Shaping a minibinder against a YaeF/YiiX amidase

The starting design is a 63-residue minibinder that lays two helices across a mostly helical face of its target, a bacterial permuted papain-like amidase of the YaeF/YiiX (C92) family. All structures and binding outcomes here are computed predictions, not measurements.

Target sequence: MSVPVKPFPHQPEVDYLTECRPQLRTGDILMCSGSGLFSSMIQRGSDSVWSHVGLIVKLEEYNRVMLLESVEPAGVRAVRLSKYLDNYDNRGNPYPGGLIVARHRQFEHLVDETGRQQLVQFALDQFGYPYDKDQIARISARILARAINFSDEEYDRIKPDKEYLCSEYVDRCWRSVGVEVPLHAGGFILPSDFARDDNIELLAVLQAKHE

Starting binder: MTRPEQRLEAAFELARRFRSGEIPGDRRSKFILFDAFAELFLHIDTDVDPDDIVEAALRRIAQ

This is the structural model for those sequences.
Amino acid sequence: MSVPVKPFPHQPEVDYLTECRPQLRTGDILMCSGSGLFSSMIQRGSDSVWSHVGLIVKLEEYNRVMLLESVEPAGVRAVRLSKYLDNYDNRGNPYPGGLIVARHRQFEHLVDETGRQQLVQFALDQFGYPYDKDQIARISARILARAINFSDEEYDRIKPDKEYLCSEYVDRCWRSVGVEVPLHAGGFILPSDFARDDNIELLAVLQAKHE
Amino acid sequence: MTRPEQRLEAAFELARRFRSGEIPGDRRSKFILFDAFAELFLHIDTDVDPDDIVEAALRRIAQ
């Protein structure tokens, strides 16, 4: 029996700029519990509230905190992390849901400065992988295959080349430097799998800006 | 309910029927359902009737 998926925490929201941004490090992750059609499919397919995850990269020389992510329909991209707070839809609205910044407890032990450089190199090398309609359909089918108990062997038969659900991207980035999510059910990692691991430490629940 | 929402509901209803045993639990049925899931989400914003996709999958399973 797998470890239960953690719910969205009941901790108070914090202000991003004053209470979260200064403590962020490259390798941290954003975990999201949102709404929308694709989010609902992920949530229902994983029986969880979790619908998205992205990799945080801090560019100190440029005073930027970036989110590197694989998203429908844009593909593998980078945006400023604060876009999720103030302009997610390019119309001035925040991400429609809850936002958590988290950290793997073993990250600092496993990954030194050279490793952080390698993480960013790997993450950037994946830029441009598309998320077209055929890929969306295959990814959706892989999510639903988990709901009909596909085994690891059965997943291997349908495994695509270089198609990334959001969680697969972050997992591959972390694995490139030896960081693992130890609870991985069904041969296909979902955002909820990041919420099963006791090594994943909550740093902050973010307060979204509303106009 | 919008057409994309109907496709989502159709997909999870097929999954529910598989888990309950209403649809055979064998490997062949799994891969027919996988193909149906992919088809349900191909062009999810179109007017293609999800019932046609579901019926075709169930006919293939029954063969």
């Amino acid at each position: 029996m797998s470890v239960p998926v953690k719910p969205f925490p009941h901790q108070p929201e914090v202000d991003y700029l004053t209470e979260c941004r200064p403590q962020l490090r490259t390798g941290d992750i954003l975990m999201c519990s949102g709404s929308g059609l694709f989010s609902s499919m992920i949530q229902r397919g994983s029986d969880s509230v979790w619908s998205h995850v992205g990799l945080i990269v801090k560019l100190e020389e440029y005073n930027r905190v970036m989110l590197l992510e694989s998203v429908e329909p844009a593909g593998v991209r980078a945006v400023r992390l604060s876009k999720y707070l103030d302009n997610y839809d390019n119309r001035g609205n925040p991400y429609p849901g809850g936002l958590i910044v988290a950290r793997h407890r073993q990250f600092e032990h496993l990954v030194d400065e050279t490793g952080r450089q390698q993480l960013v190199q790997f993450a950037l090398d994946q830029f441009g992988y598309p998320y077209d309609k055929d890929q969306i359909a295959r990814i959706s089918a892989r999510i639903l295959a988990r709901a009909i108990n596909f085994s690891d062997e059965e997943y291997d038969r349908i495994k695509p080349d270089k198609e990334y659900l959001c969680s697969e991207y972050v997992d591959r980035c972390w694995r490139s430097v030896g960081v693992e999510v130890p609870l991985h059910a069904g041969g296909f990692i979902l955002p909820s799998d990041f919420a099963r691991d006791d090594n994943i430490e909550l740093l902050a629940v973010l307060q979204a800006k509303h106009e | 309910m919008t057409r994309p929402e109907q496709r989502l509901e159709a997909a999870f209803e097929l999954a529910r029927r598989f888990r309950s045993g209403e649809i055979p639990g064998d490997r062949r049925s799994k891969f027919i359902l996988f193909d149906a899931f992919a088809e349900l989400f191909l062009h999810i914003d179109t007017d293609v009737d999800p019932d046609d996709i579901v019926e075709a999958a169930l006919r293939r399973i029954a063969q």

The binder's first helix runs from target Leu37, Met41 and Arg44 toward Ile148. Its second covers target residues from Asp134 to Ile158. Each design below mutates the best design so far, initially this starting binder.

1. Valine goes in place of Ala11, which touches target Leu144, and tyrosine in place of Phe12, which rests on target Met41, Arg44, Gly45 and Leu144. Is this design predicted to bind less or more avidly? Much less avidly. No reliable pose emerges, perhaps because the added bulk crowds a snug, largely nonpolar site.

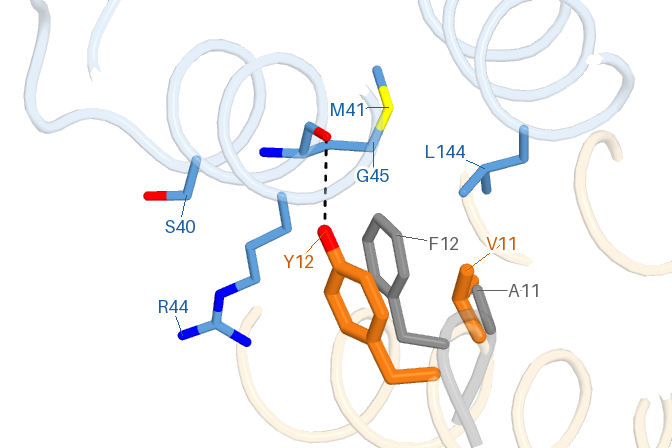
Tyrosine in place of Phe12 and valine in place of Ala11 near target Met41, Arg44 and Leu144, with old side chains gray, new ones orange and target residues blue. These views use one predicted model apiece and draw its polar contacts as dashes; the text follows the consensus of the predictions, so the two can differ.

2. Binder Ala15 grazes target Ala147 and Ile148, binder Phe18 meets that same isoleucine, and binder Phe31 lies on target Phe150, Glu154, Arg157 and Ile158. What do tyrosine, tryptophan and arginine in their respective places do to predicted binding? They weaken it greatly. The binder cannot be placed with confidence. Oversized rings or a positive charge beside target Arg157 could be responsible.

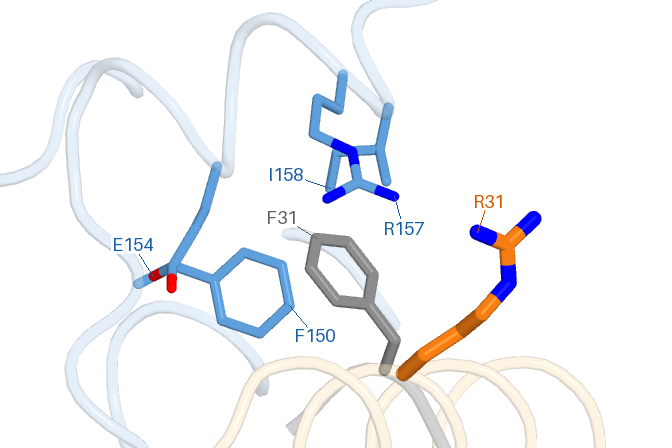
Arginine in place of Phe31, overlaid on the earlier pose near target Phe150, Glu154 and Arg157.

3. Methionine goes in place of Phe34, which contacts target Ala141, Arg142, Phe150 and Ile158, and isoleucine in place of Phe41, which contacts target Met41, Ala137, Ser140 and Leu144. Can you work out the effect on modelled recognition? It suffers badly. Binder Met34 keeps only target Phe150 and Ile158, and binder Ile41 only target Ala137 and Ser140. At least one ring probably fills space that its replacement cannot.

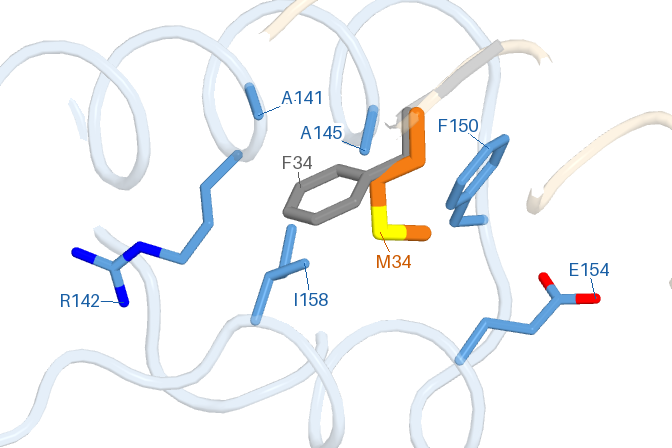
Methionine in place of Phe34 near target Ala141, Phe150 and Ile158.

4. Judge isoleucine in place of Leu8, which touches target Leu37 and Met41, leucine in place of Phe41 on the patch just described, and tyrosine in place of His43, which has no steady partner. Does predicted binding drop? No, it holds about steady, and the starting design stays. Binder Ile8 loses target Met41, while binder Leu41 loses target Met41 and Leu144, so those particular contacts appear dispensable here.

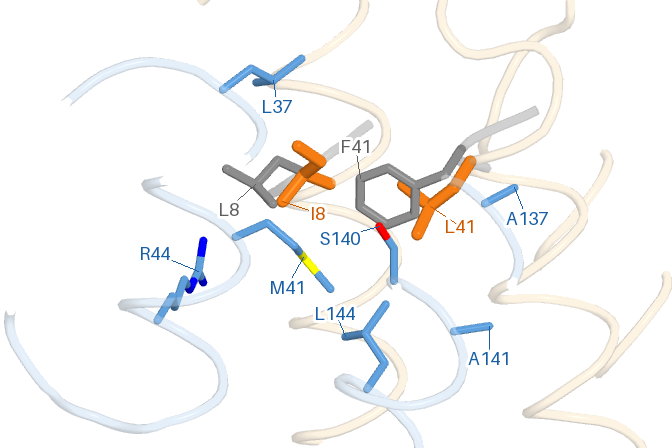
Leucine in place of Phe41 and isoleucine in place of Leu8 near target Leu37, Met41 and Ser140.

5. Binder Leu8 and Ile44, both against target Leu37, become phenylalanine and methionine, with lysine in place of Phe37, which covers target Ala141, Leu144 and Ile148. Gain, loss or wash? A large predicted loss. No dependable pose results, and burying lysine's charge on a greasy surface is one plausible cause.

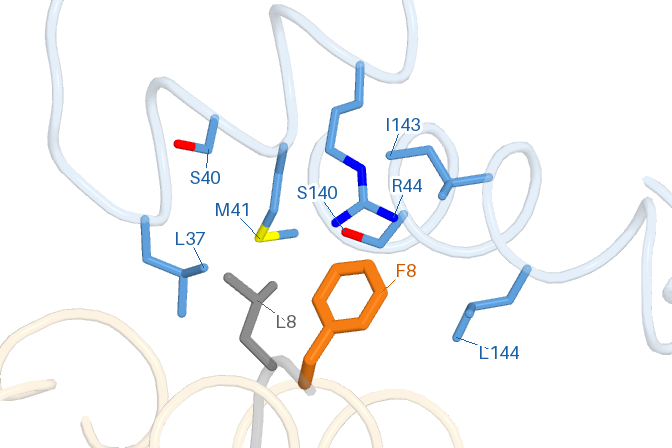
Phenylalanine in place of Leu8 near target Leu37 and Met41.

6. Binder Phe18 and Leu33, both on target Ile148, become asparagine and lysine. Isoleucine goes in place of Arg19, which hydrogen-bonds to the backbone of target Ala147. Would you expect less or more avid binding? Far less avid, the prediction says. The pose is uncertain, but the mutations probably strip both a hydrogen bond and nonpolar cover from this spot.

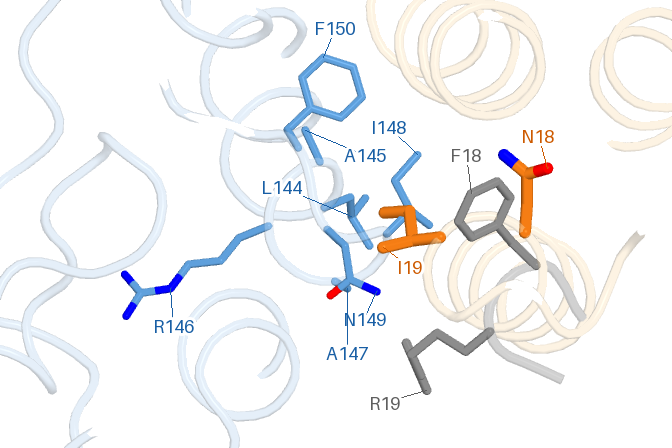
Isoleucine in place of Arg19 and asparagine in place of Phe18, overlaid on the earlier pose near target Ala147 and Ile148.

7. Binder Lys30 hydrogen-bonds to the backbone of target Asn149, leans on target Phe150 and forms a salt bridge with target Glu154. What does histidine in its place do, together with lysine in place of the unengaged His43? The pair sharply weakens predicted binding. No trustworthy pose remains. Histidine, shorter and mostly neutral, is unlikely to reproduce lysine's interactions, though the other mutation may contribute.

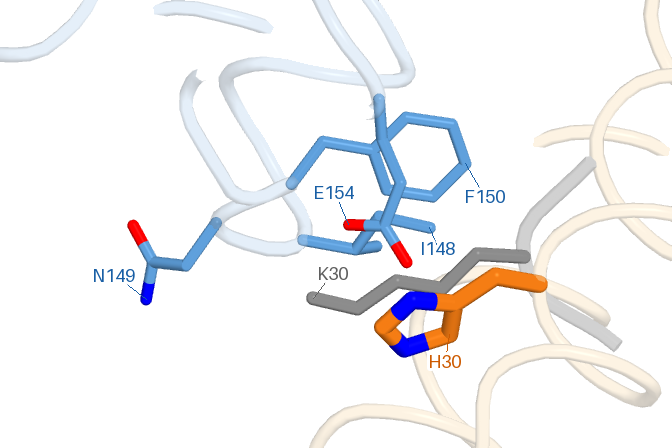
Histidine in place of Lys30 near target Asn149, Phe150 and Glu154.

8. Isoleucine goes in place of Glu5, which skims target Leu37, tyrosine in place of Phe12 by target Met41, and isoleucine in place of Phe34 by target Phe150. How do you suppose modelled recognition responds? It suffers severely. Without a settled pose, contacts cannot explain this, although binder positions 12 and 34 both figure in earlier losses.

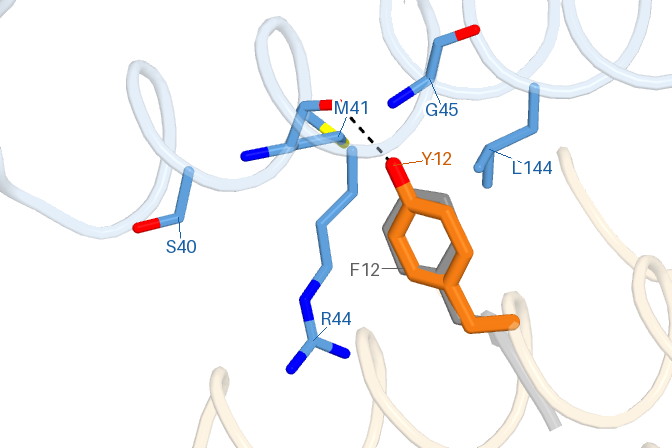
Tyrosine in place of Phe12 near target Met41, Arg44 and Gly45.

9. Consider valine in place of Ala15, which grazes target Ala147 and Ile148, tyrosine in place of Phe34, between target Ala141 and Phe150, and lysine in place of Ile44, on target Leu37. Does predicted binding drop? No, it climbs, and all three mutations carry forward. Binder Val15 now sits against both residues that alanine grazed, binder Tyr34 keeps its predecessor's partners except target Arg142, and binder Lys44 just brushes target Glu72. Filling a small gap while retaining a ring may explain the gain, but no mutation is tested alone.

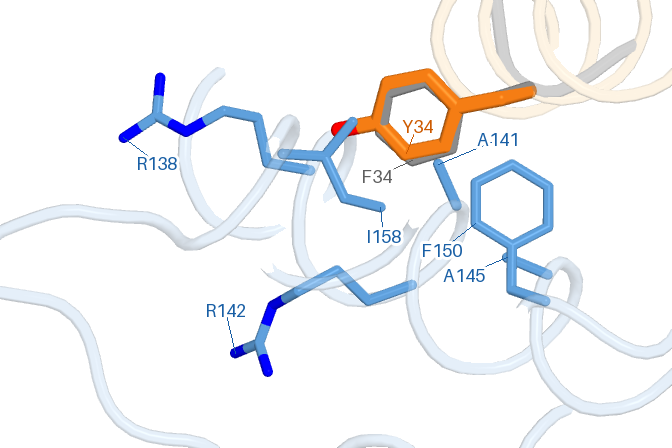
Tyrosine in place of Phe34 near target Ala141, Phe150 and Ile158.

10. Take leucine in place of Ala11, on target Leu144, and threonine in place of Phe41, on target Met41, Ser140 and Leu144: gain, loss or wash? A predicted loss. Binder Leu11 keeps its partner, while binder Thr41 reaches only target Ala137 and Ser140. Leucine at 41 is tolerated with those same contacts, so threonine's polarity or branching, or the bulk at 11, is a likelier cause.

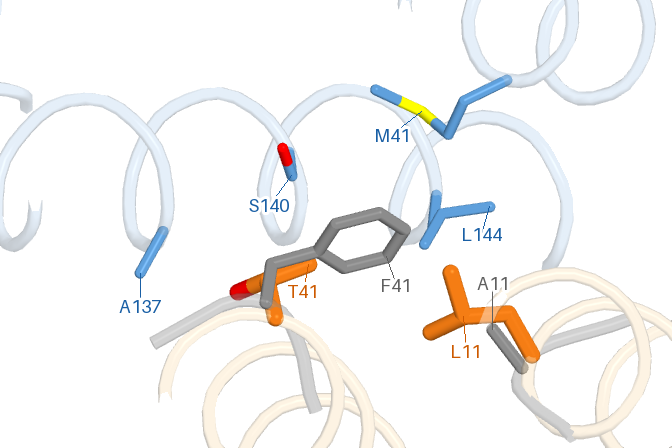
Threonine in place of Phe41 and leucine in place of Ala11 near target Met41, Ser140 and Leu144.

11. Methionines go in place of Leu8, on target Leu37 and Met41, and Ala11, on target Leu144, with tryptophan in place of Glu9, which pairs with target Arg44. Can you tell whether predicted binding is less or more avid? Much less avid. Binder Trp9 finds no steady partner, and target Met41 touches binder position 11 instead of 8. The missing salt bridge and crowding may both matter.

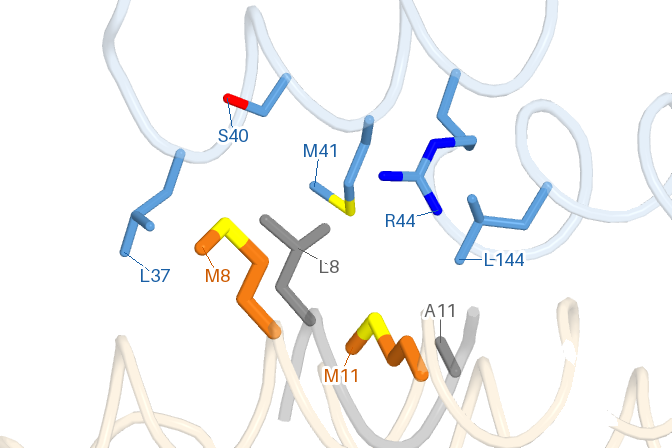
Methionines in place of Leu8 and Ala11 near target Leu37, Met41 and Leu144.

12. Glutamine goes in place of Leu8, by target Leu37, phenylalanine in place of Lys30, paired with target Glu154, and leucine in place of Tyr34, against target Phe150. What happens to predicted binding? It weakens greatly. No convincing pose forms, possibly because a nonpolar contact, a charge pair and a ring are given up together.

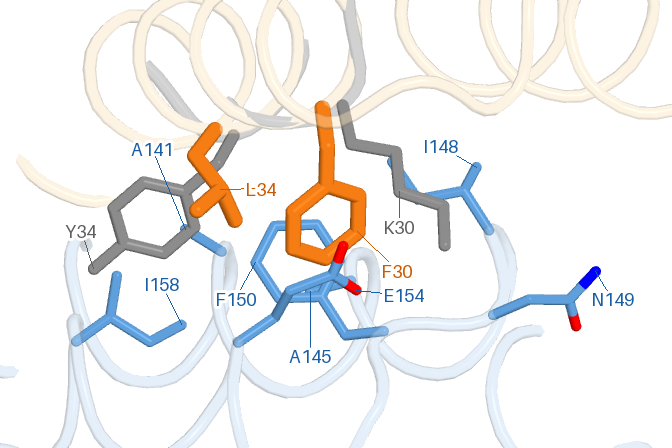
Phenylalanine in place of Lys30 and leucine in place of Tyr34, overlaid on the earlier pose near target Phe150 and Glu154.

13. Binder Ala11 and Phe12, which share target Leu144, become methionine and tyrosine, with phenylalanine in place of Leu42, which touches target Lys133, Asp134 and Ala137. Can you foresee the effect on modelled recognition? It suffers heavily. Binder Tyr12 retains only target Arg44, binder Glu9 loses its salt bridge, and binder Phe42 misses target Ala137. Extra bulk may be displacing the first helix.

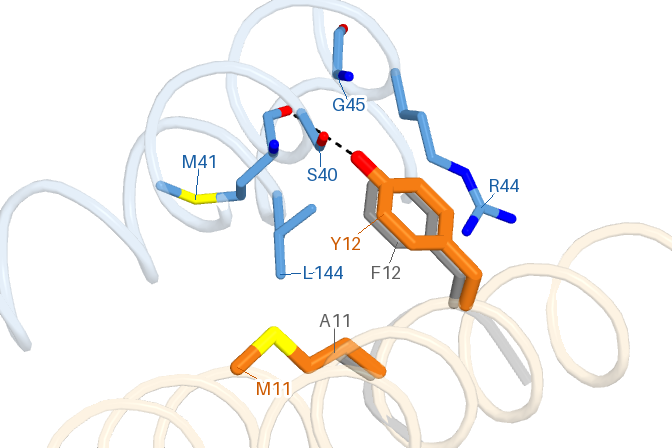
Tyrosine in place of Phe12 and methionine in place of Ala11 near target Met41, Arg44 and Leu144.

14. Weigh methionine in place of Leu8, on target Leu37 and Met41, and alanine in place of Glu39, which has no lasting target contact. Does predicted binding fall? No, it stays about level, and neither mutation is kept. Binder Met8 holds both partners and adds target Ser40. This tolerance suggests that the loss in design 11 owes more to its other mutations.

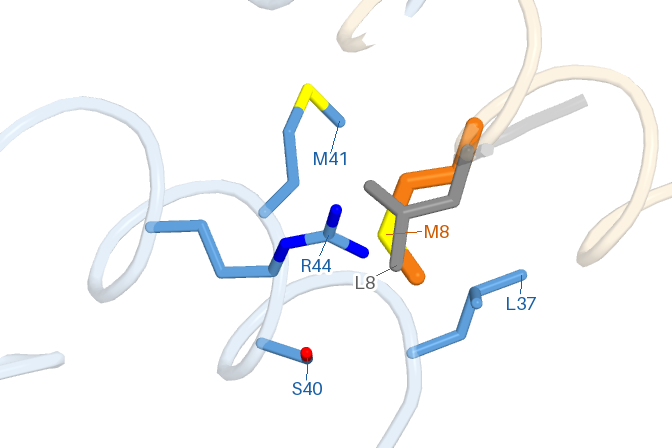
Methionine in place of Leu8 near target Leu37, Ser40 and Met41.

15. A quick check on tyrosine in place of Leu8, on target Leu37 and Met41, and proline in place of Lys30, which grips target Asn149, Phe150 and Glu154: gain, loss or wash? A large predicted loss. The binder's placement is unresolved. Proline cannot form the salt bridge and may distort the helix, while tyrosine may be too bulky.

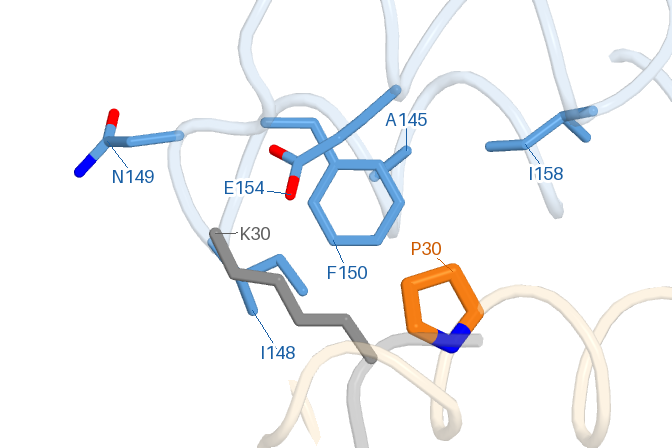
Proline in place of Lys30 near target Asn149, Phe150 and Glu154.

16. Histidine goes in place of Arg7, which has no steady target contact, and isoleucine in place of Ala38, which scarcely reaches target Ala137 and Ala141. Is this predicted to bind less or more avidly than the best design so far? More avidly, and both mutations carry forward. Binder Ile38 settles on target Ala141, and binder Lys44 now meets target Leu37. Binder His7 remains unengaged, so a filled gap is a plausible reason, though the mutations are not tested separately.

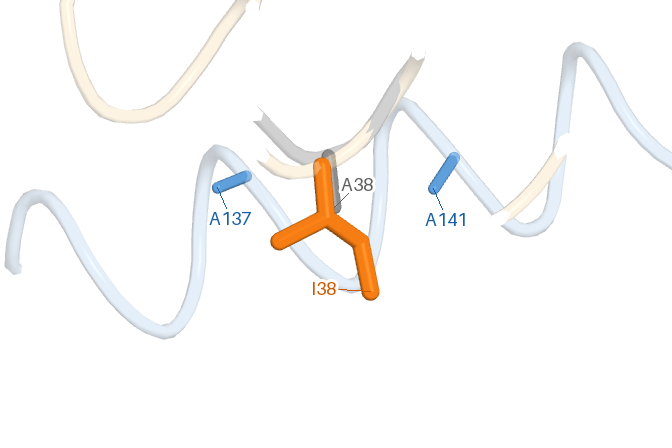
Isoleucine in place of Ala38 near target Ala137 and Ala141.

17. Binder Glu9 pairs with target Arg44, binder Phe18 covers target Ile148, and binder Arg19 bonds to the backbone of target Ala147. What do asparagine, methionine and tyrosine in their respective places do to predicted binding? They weaken it. Each keeps its partner, but the salt bridge becomes a hydrogen bond and binder Val15 loses target Ala147. Weaker charge attraction and looser packing may share the blame.

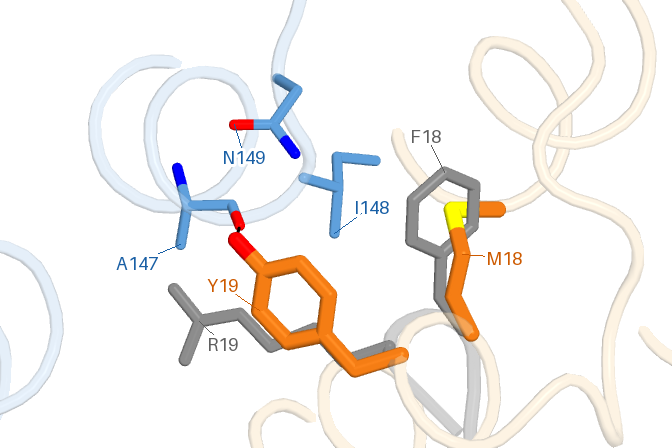
Methionine in place of Phe18 and tyrosine in place of Arg19 near target Ala147 and Ile148.

18. Arginines go in place of Glu9 and Phe12, which both contact target Arg44. What effect would you expect on modelled recognition? It suffers greatly. Binder Arg9 has no steady partner, and binder Arg12 touches only the like-charged target Arg44. Repulsion and lost nonpolar packing are likely causes.

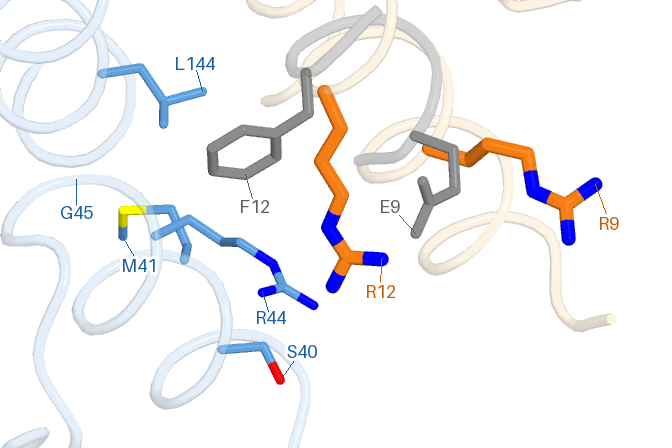
Arginines in place of Phe12 and Glu9 near target Met41, Arg44 and Leu144.

The best overall is design 16, predicted to bind far better than the start. It carries His7, Val15, Tyr34, Ile38 and Lys44.

Final binder: MTRPEQHLEAAFELVRRFRSGEIPGDRRSKFILYDAFIELFLHKDTDVDPDDIVEAALRRIAQ

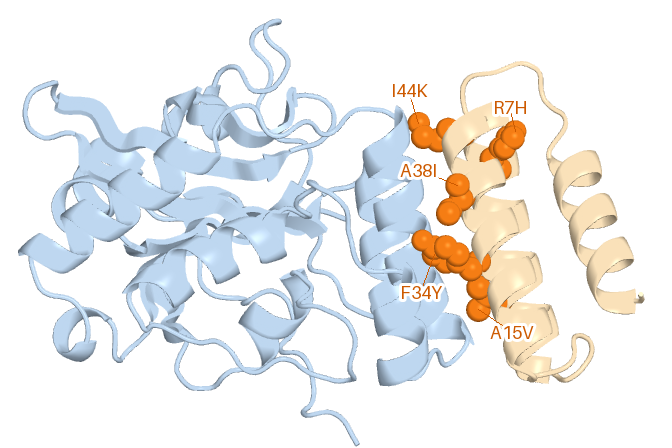
The whole final complex, with the target pale blue, the binder pale orange and side chains that differ from the start as orange spheres.

The predictions favor a nonpolar interface with charged partners at its edges. On the binder, that means phenylalanine at 12, 31 and 37, an aromatic ring at 34, and nonpolar residues at 18 and 33 around target Ile148. Modest branched side chains at binder positions 15 and 38 accompany the gains. Binder position 8 accepts leucine, isoleucine or methionine, and 41 accepts phenylalanine or leucine. At the edges, the favored designs keep binder Glu9 for target Arg44, binder Arg19 for the backbone of target Ala147, and binder Lys30 for target Asn149 and Glu154.

Because every design combines mutations, these preferences are inferences. With that caution, the predictions favor keeping binder position 11 small, and avoiding tyrosine or arginine at 12, positive charges at 31, 33 and 37, and the loss of the salt bridges at 9 and 30.